The binder covered a mixed surface on the zebrafish LYR motif-containing protein 9: helices offering leucines, tyrosines, arginines and polar side chains, and beside them a strongly acidic loop. Every structure and every effect on binding that we will look at was computed, not measured.

Here is the target: MSPVAGAKFVRTPLQLYRYLLRCCRLLPSEAMQKHYQHAIRQSYNSHVDEDDPQRIQMIIQRAISDADWILNKYTKKK

And here is the starting binder, an antibody Fv: VH: QVQLVQSGAEVKKPGASVKVSCKAFGYTFTTYRIHWVRQAPGQGLEWVGWINMDKGKTNYAQKFQGRVTMTRDTSISTAYMELSRLRSDDTAVYYCARREVGKGDQTIWGQGTMVTVSS VL: DIQMTQSPSSVSASVGDRVTIACRASESDDPPVNWYQQRPGKAPQLLIYAIDSLASGVPSRFSGSGSGTDFTLTINSLQPEDFATYYCQQRLISPYTFGGGTKLEIK

Predicted starting complex, target first:
């Protein structure tokens, strides 16, 4: 279950970047938000030259899974 | 040790084409894209496009689509940018650059190639 | 396309001053933004990448910050060698557009 709407429509690196930043805004503290914003930027920068479509999709799915885990760990839902 | 060396200055008439070369030294050429950026005299920087060295995939700013062609020759670690149907407002210094990739890397720029388009 | 609006177009300051240069993105939240220094007659050199990360070999008096559409480059304790033109660039989506530049003149 995705903690943020629209996860299954993430198909491009740009859509992933925007999605991860939305996820980040749900984290409980400003310090945590800044930490993960920095990580998101660095990851985007490190993968910027990737051109293989299958590898791009693997990176996207891994990132969405990681975001789901982090949000479930640090946010409280009913 | 890592550097990009560009071909020399060119003077062209309107309507002609120019092809600028950018030879890479000191790193694995096929690992990085090469970007092209231009700067008209007294003006700011303008992104032209990039080329992927491994497969030759290109991405051009819309302004140059149809007039710019980027190619490479991996056997001599050289990237090329050709601009056709030149106009006087194409007068600029043209730079090639390898982007920063990974932690702490510097962007590596060529020395620039002046292209002057005049009648 | 994302437009980058850079201000001021020029600034005059003294050695030791703190200088802040601004860049505004037209449409996107939190684009990765690079900052470059260009000395007269030379190619640009990277100062800051990904908004706030210092490039290798760049003095710590340079820093970057920002979020949303508003980004800044700050030079603390301005030095004579900092006379140059400074450009921001968004790296989110092609075309990877630059700001119009800020010329820093030392008084």
């Amino acid at each position: 279950m995705s903690p943020v709407a629209g996860a299954k429509f993430v198909r491009t690196p740009l859509q992933l970047y925007r999605y991860l930043l939305r996820c980040c805004r749900l984290l409980p503290s400003e310090a945590m938000q800044k930490h993960y914003q920095h990580a998101i930027r660095q990851s985007y920068n490190s993968h910027v030259d990737e051109d293989d479509p299958q590898r791009i999709q693997m990176i996207i799915q891994r990132a969405i899974s990681d975001a789901d885990w982090i949000l479930n760990k640090y946010t409280k839902k009913k | 040790q890592v550097q990009l060396v560009q071909s020399g200055a060119e003077v062209k008439k309107p309507g002609a084409s120019v092809k600028v070369s950018c030879k890479a030294f000191g790193y694995t050429f096929t690992t990085y894209r090469i970007h092209w950026v231009r700067q008209a005299p007294g003006q700011g920087l303008e992104w032209v496009g990039w080329i992927n060295m491994d497969k030759g995939k290109t991405n051009y700013a819309q302004k140059f689509q149809g007039r710019v062609t980027m190619t490479r020759d991996t056997s001599i670690s050289t990237a090329y940018m050709e601009l056709s149907r030149l106009r006087s407002d194409d007068t600029a210094v043209y730079y090639c650059a390898r982007r920063e990739v990974g932690k702490g890397d510097q962007t590596i720029w060529g020395q620039g190639t002046m292209v002057t388009v005049s009648s | 396309d994302i437009q980058m609006t850079q201000s001021p177009s020029s600034v005059s300051a003294s050695v030791g001053d703190r200088v802040t240069i601004a860049c505004r993105a037209s449409e996107s939240d939190d684009p990765p933004v690079n900052w470059y220094q260009q000395r007269p007659g030379k190619a640009p050199q990277l100062l800051i990448y990904a908004i706030d990360s210092l490039a290798s070999g760049v003095p710590s008096r340079f820093s970057g910050s920002g979020s949303g559409t508003d980004f800044t480059l700050t030079i603390n304790s301005l030095q004579p060698e900092d006379f140059a033109t400074y450009y921001c660039q968004q790296r989110l989506i092609s075309p990877y557009t630059f700001g119009g530049g800020t010329k820093l003149e030392i008084k």

H: and L: mark the binder's heavy and light chains, each numbered sequentially; residues without a prefix belong to the target. At the outset, H:Arg33 formed salt bridges with Asp49 and Asp51 in the loop, while L:Leu92 rested against Leu14, Tyr17 and Tyr44. Each mutant was built on, and compared with, the best design so far, which we'll call the reference.

## Mutant 1

Swapping H:Arg99 to Phe, L:Ile51 to Asn, L:Asp52 to Ser and L:Ser53 to Leu left predicted binding about the same, so the start remained the reference. L:Asp52's salt bridge to Arg41 went, as did most of L:Ile51's packing there. L:Leu53 traded a hydrogen bond to Gln42 for packing against His38 and Gln42, and H:His35 gained a hydrogen bond to Asp49. Gains may have balanced losses.

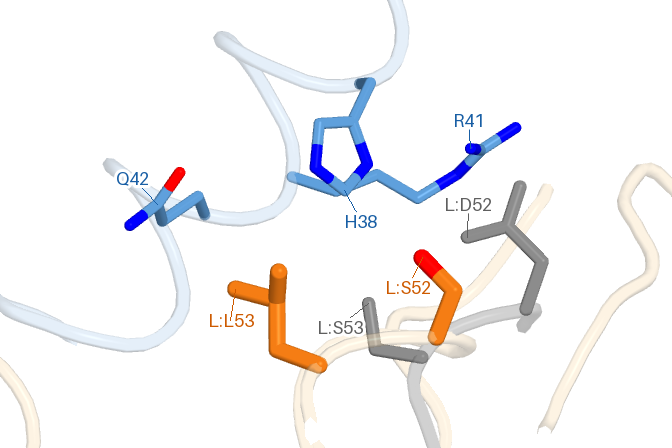
L:Ser53 to Leu and L:Asp52 to Ser, with old side chains gray, new ones orange, and the target's His38, Arg41 and Gln42 blue. Only one of the repeated predictions is pictured each time, with dashes for its possible hydrogen bonds; the text goes by what most predictions agree on, which may be fewer bonds.

## Mutant 2

H:Glu100 to Asp, L:Pro32 to Val and L:Ile51 to Val were together predicted to improve binding, giving a new reference. L:Val32 still lay against Tyr17 and Tyr44, L:Val51 still met Arg41, and neither acid at H:100 held a lasting contact. The backbone of L:Gly66 gained a hydrogen bond to Arg41, perhaps because the smaller L:Val51 left room.

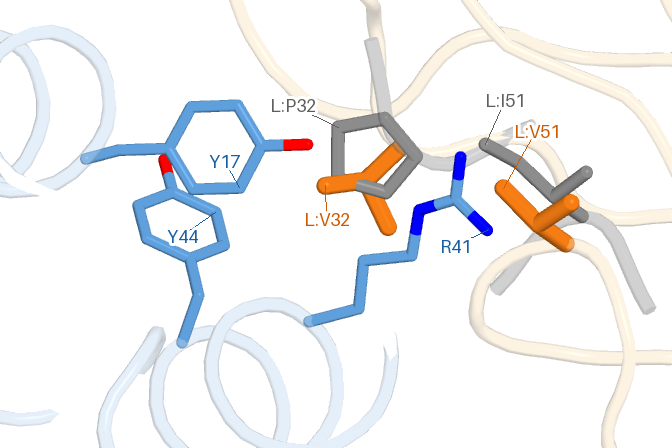
L:Pro32 to Val and L:Ile51 to Val, beside Tyr17, Arg41 and Tyr44.

## Mutant 3

Next came H:Arg33 to Lys, L:Ala50 to Asp and L:Asp52 to Glu, a set predicted to impair binding severely, and discarded. Lysine kept the salt bridge to Asp49 but not to Asp51; arginine's broader charged head probably spanned the pair better. L:Asp50 engaged Asn45 instead of Arg41, and L:Glu52 lost the Arg41 salt bridge despite keeping its charge, so the cost may have been shared.

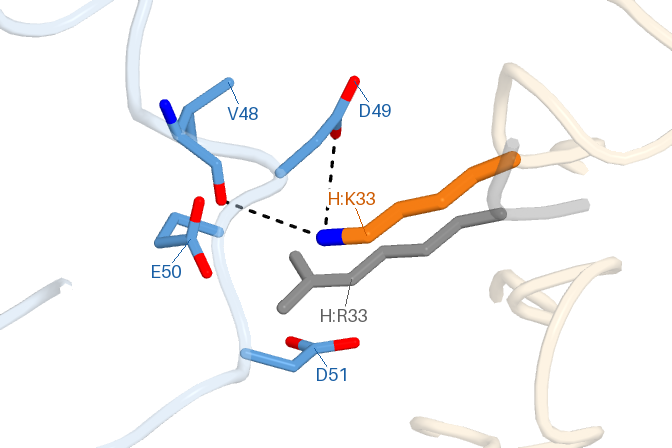
H:Arg33 to Lys, with Val48, Asp49, Glu50 and Asp51.

## Mutant 4

The swaps H:Asn52 to Ser, H:Lys55 to Asn and H:Arg99 to Lys were predicted to impair binding and were dropped. Serine preserved the hydrogen bond to Asp51, which H:Asn55 only grazed. H:Lys99 bonded to the backbone of Asn45 and Ser46 but let go of the Asn45 side chain. That may have mattered, as may L:Asp29's lost salt bridge to Arg18.

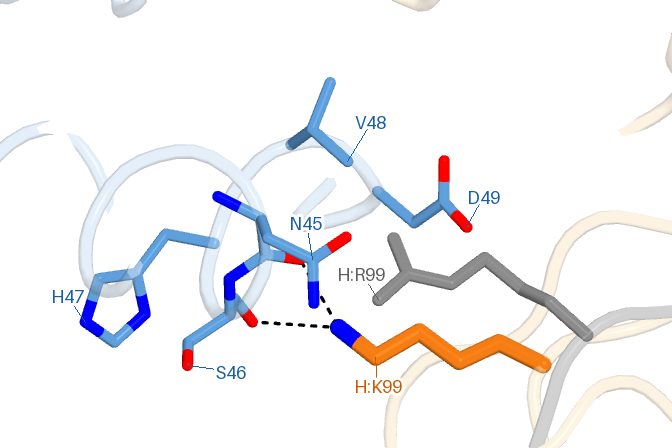
H:Arg99 to Lys, alongside the target stretch from Asn45 to Asp49.

## Mutant 5

With H:Arg99 to Lys, L:Val51 to Ile, L:Arg91 to Ile and L:Ile93 to Glu, predicted binding hardly moved, and the reference stood. This time lysine reproduced arginine's hold on Asn45. L:Ile51 stayed against Arg41, and L:Ile91 made only glancing contacts. L:Glu93 kept the packing against Leu14 and paired with Arg18, but L:Asp29 lost that same partner, possibly an even trade.

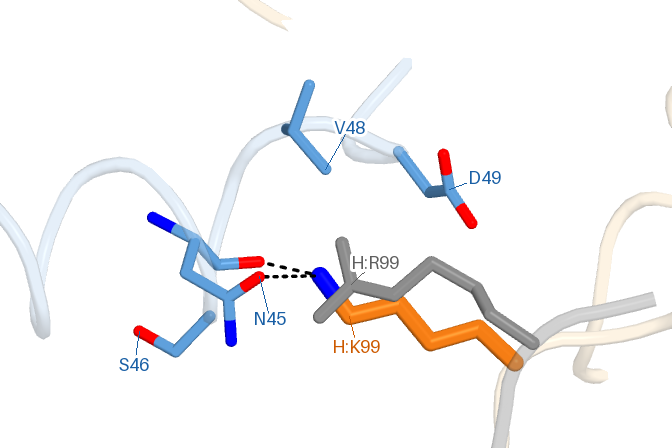
H:Arg99 to Lys, near Asn45, Ser46, Val48 and Asp49.

## Mutant 6

Changing H:Asp105 to Thr, L:Pro31 to Met and L:Leu92 to Lys was predicted to impair binding greatly, and none was kept. The complex could not be modelled reliably, so only the old contacts offered clues. H:Asp105 had hydrogen-bonded to Asn45, L:Pro31 had brushed Tyr17, and L:Leu92 had nestled among Leu14, Tyr17 and Tyr44. A charge in that hydrophobic patch was one plausible culprit.

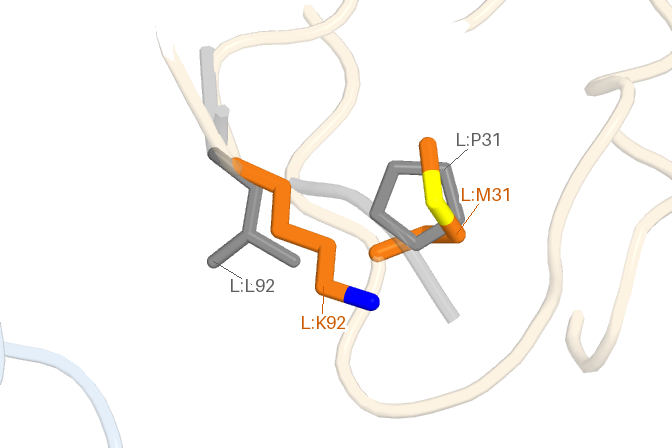
L:Leu92 to Lys and L:Pro31 to Met, with the old binder laid onto the new pose and no target residue close enough to draw.

## Mutant 7

H:Val101 to Pro, L:Val32 to Pro and L:Val51 to Ile made no clear difference to predicted binding and were set aside. H:Pro101 settled against Ser46, and the restored light-chain residues kept their partners. The bond from L:Gly66 to Arg41 vanished, consistent with isoleucine crowding it, while a new salt bridge from H:Arg99 to Asp49 may have compensated.

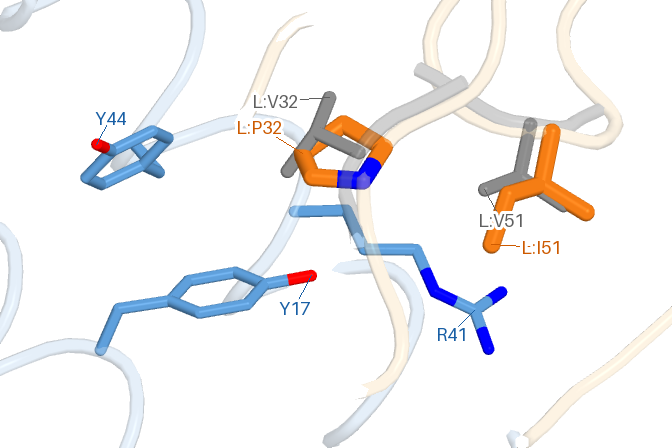
L:Val32 to Pro and L:Val51 to Ile, with Tyr17, Arg41 and Tyr44.

## Mutant 8

Combining H:Asn52 to Ser, H:Arg99 to Lys, H:Lys103 to Arg and L:Arg91 to Ile was predicted to be roughly neutral, so the reference stayed. Where L:Arg91 had only skimmed Tyr44, isoleucine bonded to it through the backbone and leaned on Asn45. H:Ser52 and H:Lys99 retained hydrogen bonds to Asp51 and Asn45, respectively, and H:Arg103 scarcely reached Ser46. Asp49 gained a hydrogen bond from H:His35 but lost its salt bridge to H:Arg33, perhaps offsetting the gains.

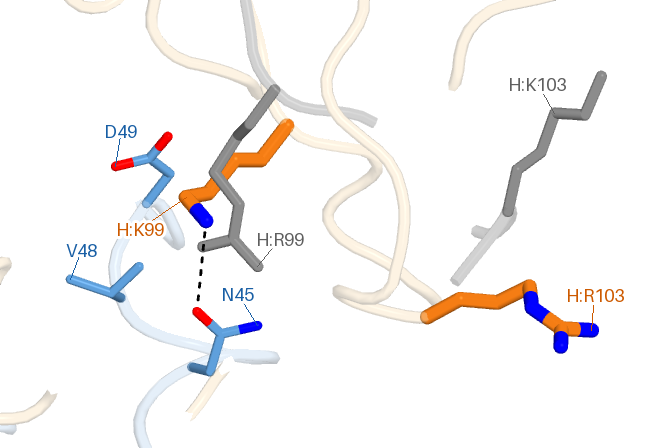
H:Arg99 to Lys and H:Lys103 to Arg, near Asn45, Val48 and Asp49.

## Mutant 9

This mutant carried H:Arg33 to Tyr, L:Val32 to Leu and the framework swap L:Tyr49 to Thr; it was predicted to impair binding sharply and went no further. H:Tyr33 still touched Asp49 but, being neutral, could form neither salt bridge. That seemed the likeliest cause, even though H:Lys55 now paired with Asp51. L:Leu32 added contact with Arg41, and L:Thr49 replaced packing against Asn45 with a hydrogen bond.

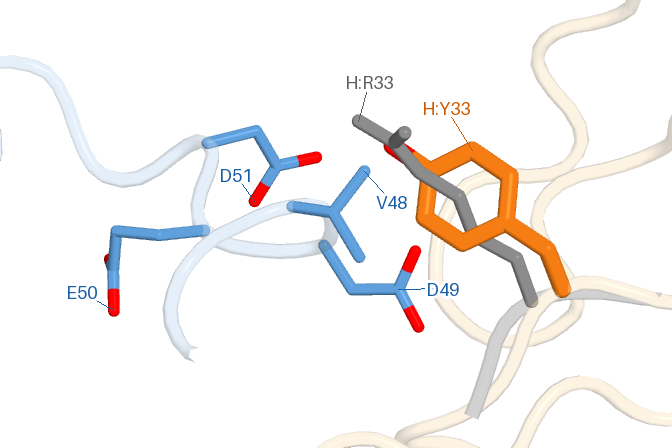
H:Arg33 to Tyr, facing Val48, Asp49, Glu50 and Asp51.

## Mutant 10

Together, H:Asn52 to Gly, H:Val101 to Pro, L:Pro31 to Ile and L:Arg91 to Ile were predicted to impair binding, leaving the reference in place. L:Ile91 engaged Tyr44 and Asn45, while H:Pro101 and L:Ile31 made little or no contact. Glycine gave up the hydrogen bond to Asp51, H:Arg33 lost its Asp49 salt bridge, and H:Arg99 and L:Gly66 lost bonds to Asn45 and Arg41. These losses may have added up.

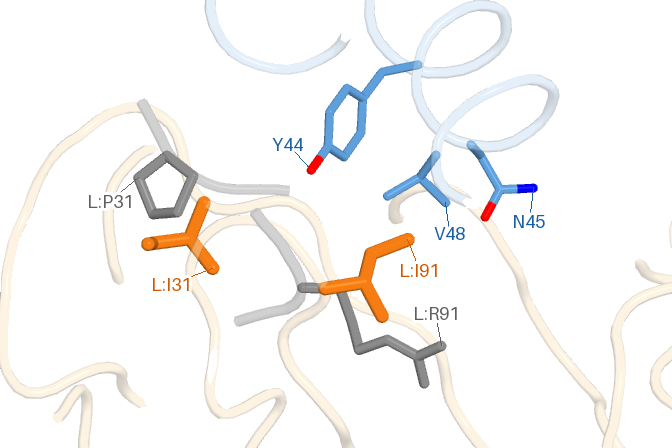
L:Arg91 to Ile and L:Pro31 to Ile, with Tyr44, Asn45 and Val48.

## Mutant 11

After H:Asn52 to Ser, H:Arg99 to Lys, H:Val101 to Pro and L:Ala55 to Gly, predicted binding was essentially unchanged, and nothing carried forward. The hydrogen bond from H:52 to Asp51 faded, and H:Lys99 held Asn45 only by a side-chain bond. H:Pro101 now pressed against Asp49, possibly making up the difference. Position L:55 stayed out of contact.

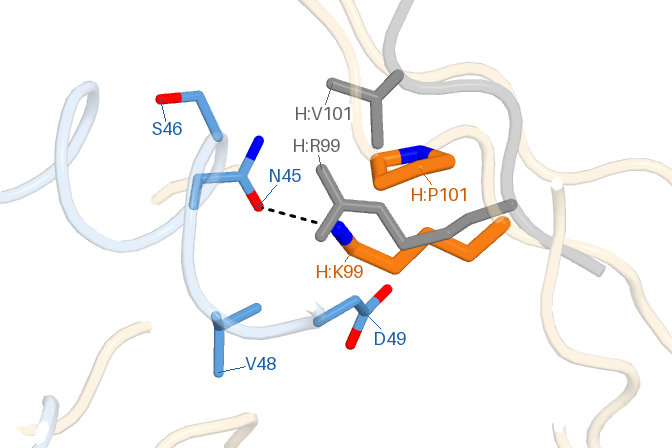
H:Arg99 to Lys and H:Val101 to Pro, beside Asn45, Ser46, Val48 and Asp49.

## Mutant 12

The combination of H:Tyr32 to Gly, H:Asn52 to Gly, L:Arg91 to Ile and L:Ser94 to Ala was predicted to improve binding and became the reference. L:Ile91 lay against Tyr44 and bonded to it through the backbone, while L:Ala94 had no stable partner. The glycines merely skirted the acidic loop, yet Asp49 gained a hydrogen bond from H:His35 and a salt bridge from H:Arg99. Unlike in mutant 10, H:Arg33 kept its grip. Removing bulk may have let the loop seat better, though no swap was tested alone.

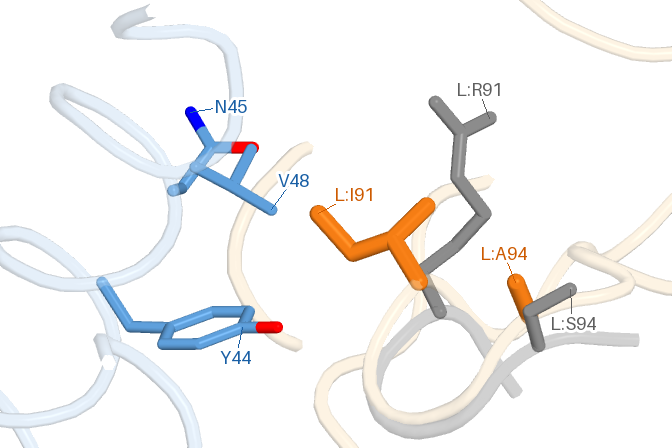
L:Arg91 to Ile and L:Ser94 to Ala, near Tyr44, Asn45 and Val48.

## Mutant 13

Then came H:Asp54 to Leu, H:Lys55 to Asn, H:Gly104 to Asn and L:Ile93 to Glu, which were predicted to improve binding and all entered the reference. H:Gly104 had offered Asn45 just a backbone hydrogen bond. Asparagine, whose amide both donates and accepts, bonded to Gln42, Asn45 and the backbone of Gln42 and Ser46. H:Leu54 rested on Asp51 and Asp52, and removing an acid there probably eased repulsion. H:Asn55 sat clear of the target, while L:Glu93 kept Leu14 and added a salt bridge to Arg18, which L:Asp29 no longer had to give up.

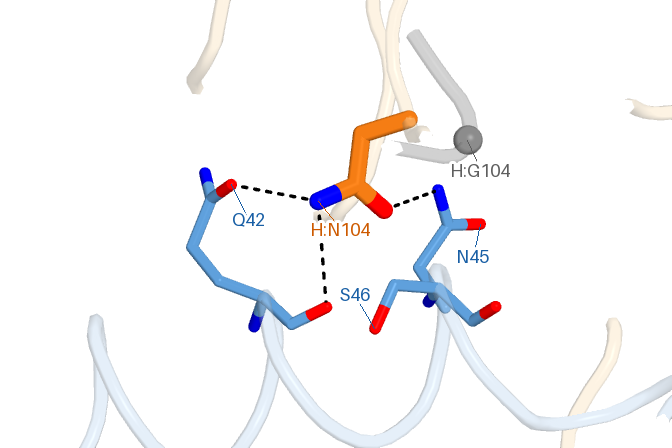
H:Gly104 to Asn, among Gln42, Asn45 and Ser46.

## Mutant 14

Swapping H:Gly52 to Ser, H:Leu54 to Asn and H:Lys103 to Arg left predicted binding level, and the reference held. Serine restored a hydrogen bond to Asp51, while H:Asn54 kept contact with Asp51 but not Asp52. H:Arg103 remained peripheral. This edge of the interface apparently accepted more than one uncharged arrangement.

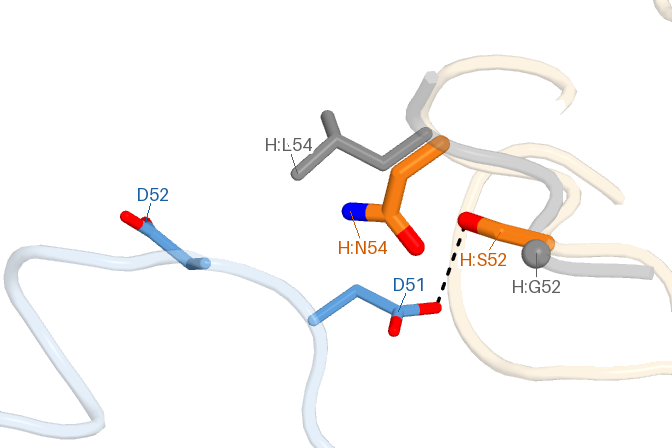
H:Leu54 to Asn and H:Gly52 to Ser, beside the target's Asp51 and Asp52.

## Mutant 15

H:Leu54 to Lys, L:Ala50 to Tyr, L:Asp52 to Asn and L:Ile91 to Trp were predicted to impair binding heavily and were rejected. No trustworthy model of the complex emerged. Previously, L:Ala50 had fitted against Arg41 and Gln42, and L:Ile91 against Asn45, so large rings may have lacked room. The swaps also removed the charge that paired with Arg41 and the leucine that had covered Asp51 and Asp52.

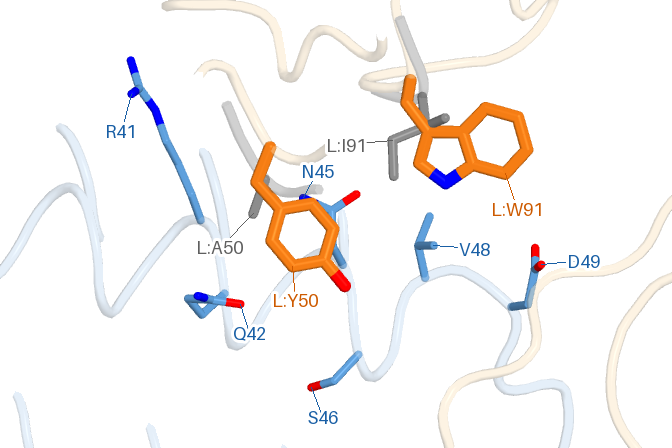
L:Ala50 to Tyr and L:Ile91 to Trp, with target residues including Arg41, Gln42 and Asn45.

## Mutant 16

As a group, H:Asn104 to Trp, L:Ile91 to Ser and L:Leu92 to Ile were predicted to impair binding by a wide margin and were not adopted. Tryptophan lost asparagine's whole hydrogen-bond network, and serine lost the packing against Asn45. L:Ile92 preserved leucine's contacts, making the other swaps likelier causes. Elsewhere, L:Asp52 lost its salt bridge to Arg41.

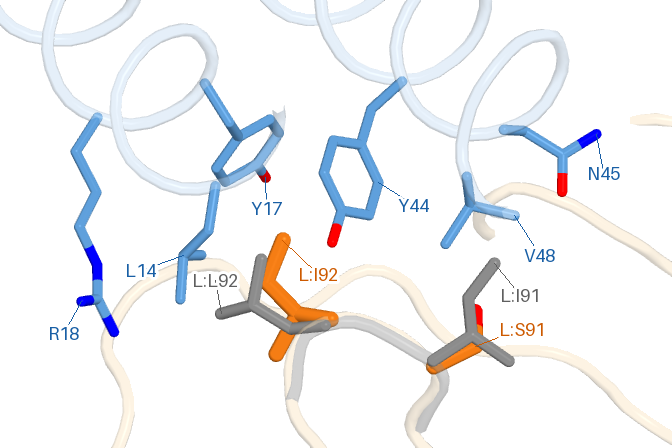
L:Leu92 to Ile and L:Ile91 to Ser, with target residues including Leu14, Tyr17, Tyr44 and Asn45.

## What the predictions favored

The best design was mutant 13, which also carried the swaps of mutants 2 and 12 and was predicted to bind far better than the start.

Here is its sequence: VH: QVQLVQSGAEVKKPGASVKVSCKAFGYTFTTGRIHWVRQAPGQGLEWVGWIGMLNGKTNYAQKFQGRVTMTRDTSISTAYMELSRLRSDDTAVYYCARRDVGKNDQTIWGQGTMVTVSS VL: DIQMTQSPSSVSASVGDRVTIACRASESDDPVVNWYQQRPGKAPQLLIYAVDSLASGVPSRFSGSGSGTDFTLTINSLQPEDFATYYCQQILEAPYTFGGGTKLEIK

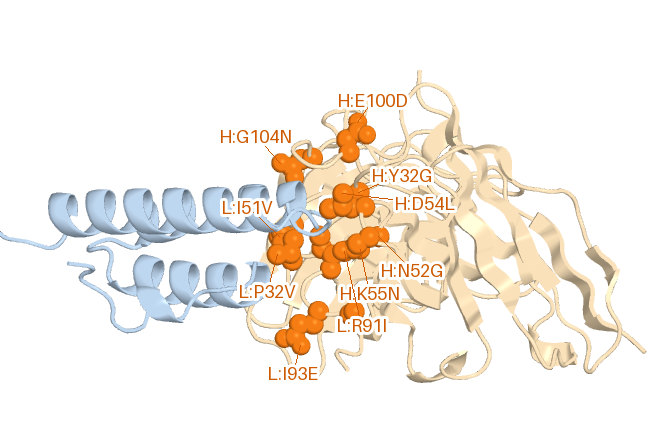
The whole final complex, with the target pale blue, the binder pale orange, and side chains that differ from the start as orange spheres.

So what did this target want? Because swaps came in groups, the answers are inferences. At the acidic loop, the predictions favored arginine at H:33, spanning Asp49 and Asp51, with H:His35 in support, small residues at H:32 and H:52, and an uncharged one at H:54. Around Gln42, Asn45 and Ser46, they favored hydrogen-bonding side chains, notably H:Asn104; H:99 was more forgiving.

At the hydrophobic patch of Leu14, Tyr17 and Tyr44, they favored modest aliphatic side chains: L:Leu92, L:Val32 and nearby L:Ile91. Compact L:Ala50 and L:Val51 suited Arg41. The acids L:Asp52 and L:Glu93 complemented Arg41 and Arg18, although neither salt bridge looked decisive alone.

The changes to avoid were those that accompanied the largest predicted losses, chiefly replacing H:Arg33, putting a charge at L:92, and placing large aromatic rings at L:50, L:91 or H:104.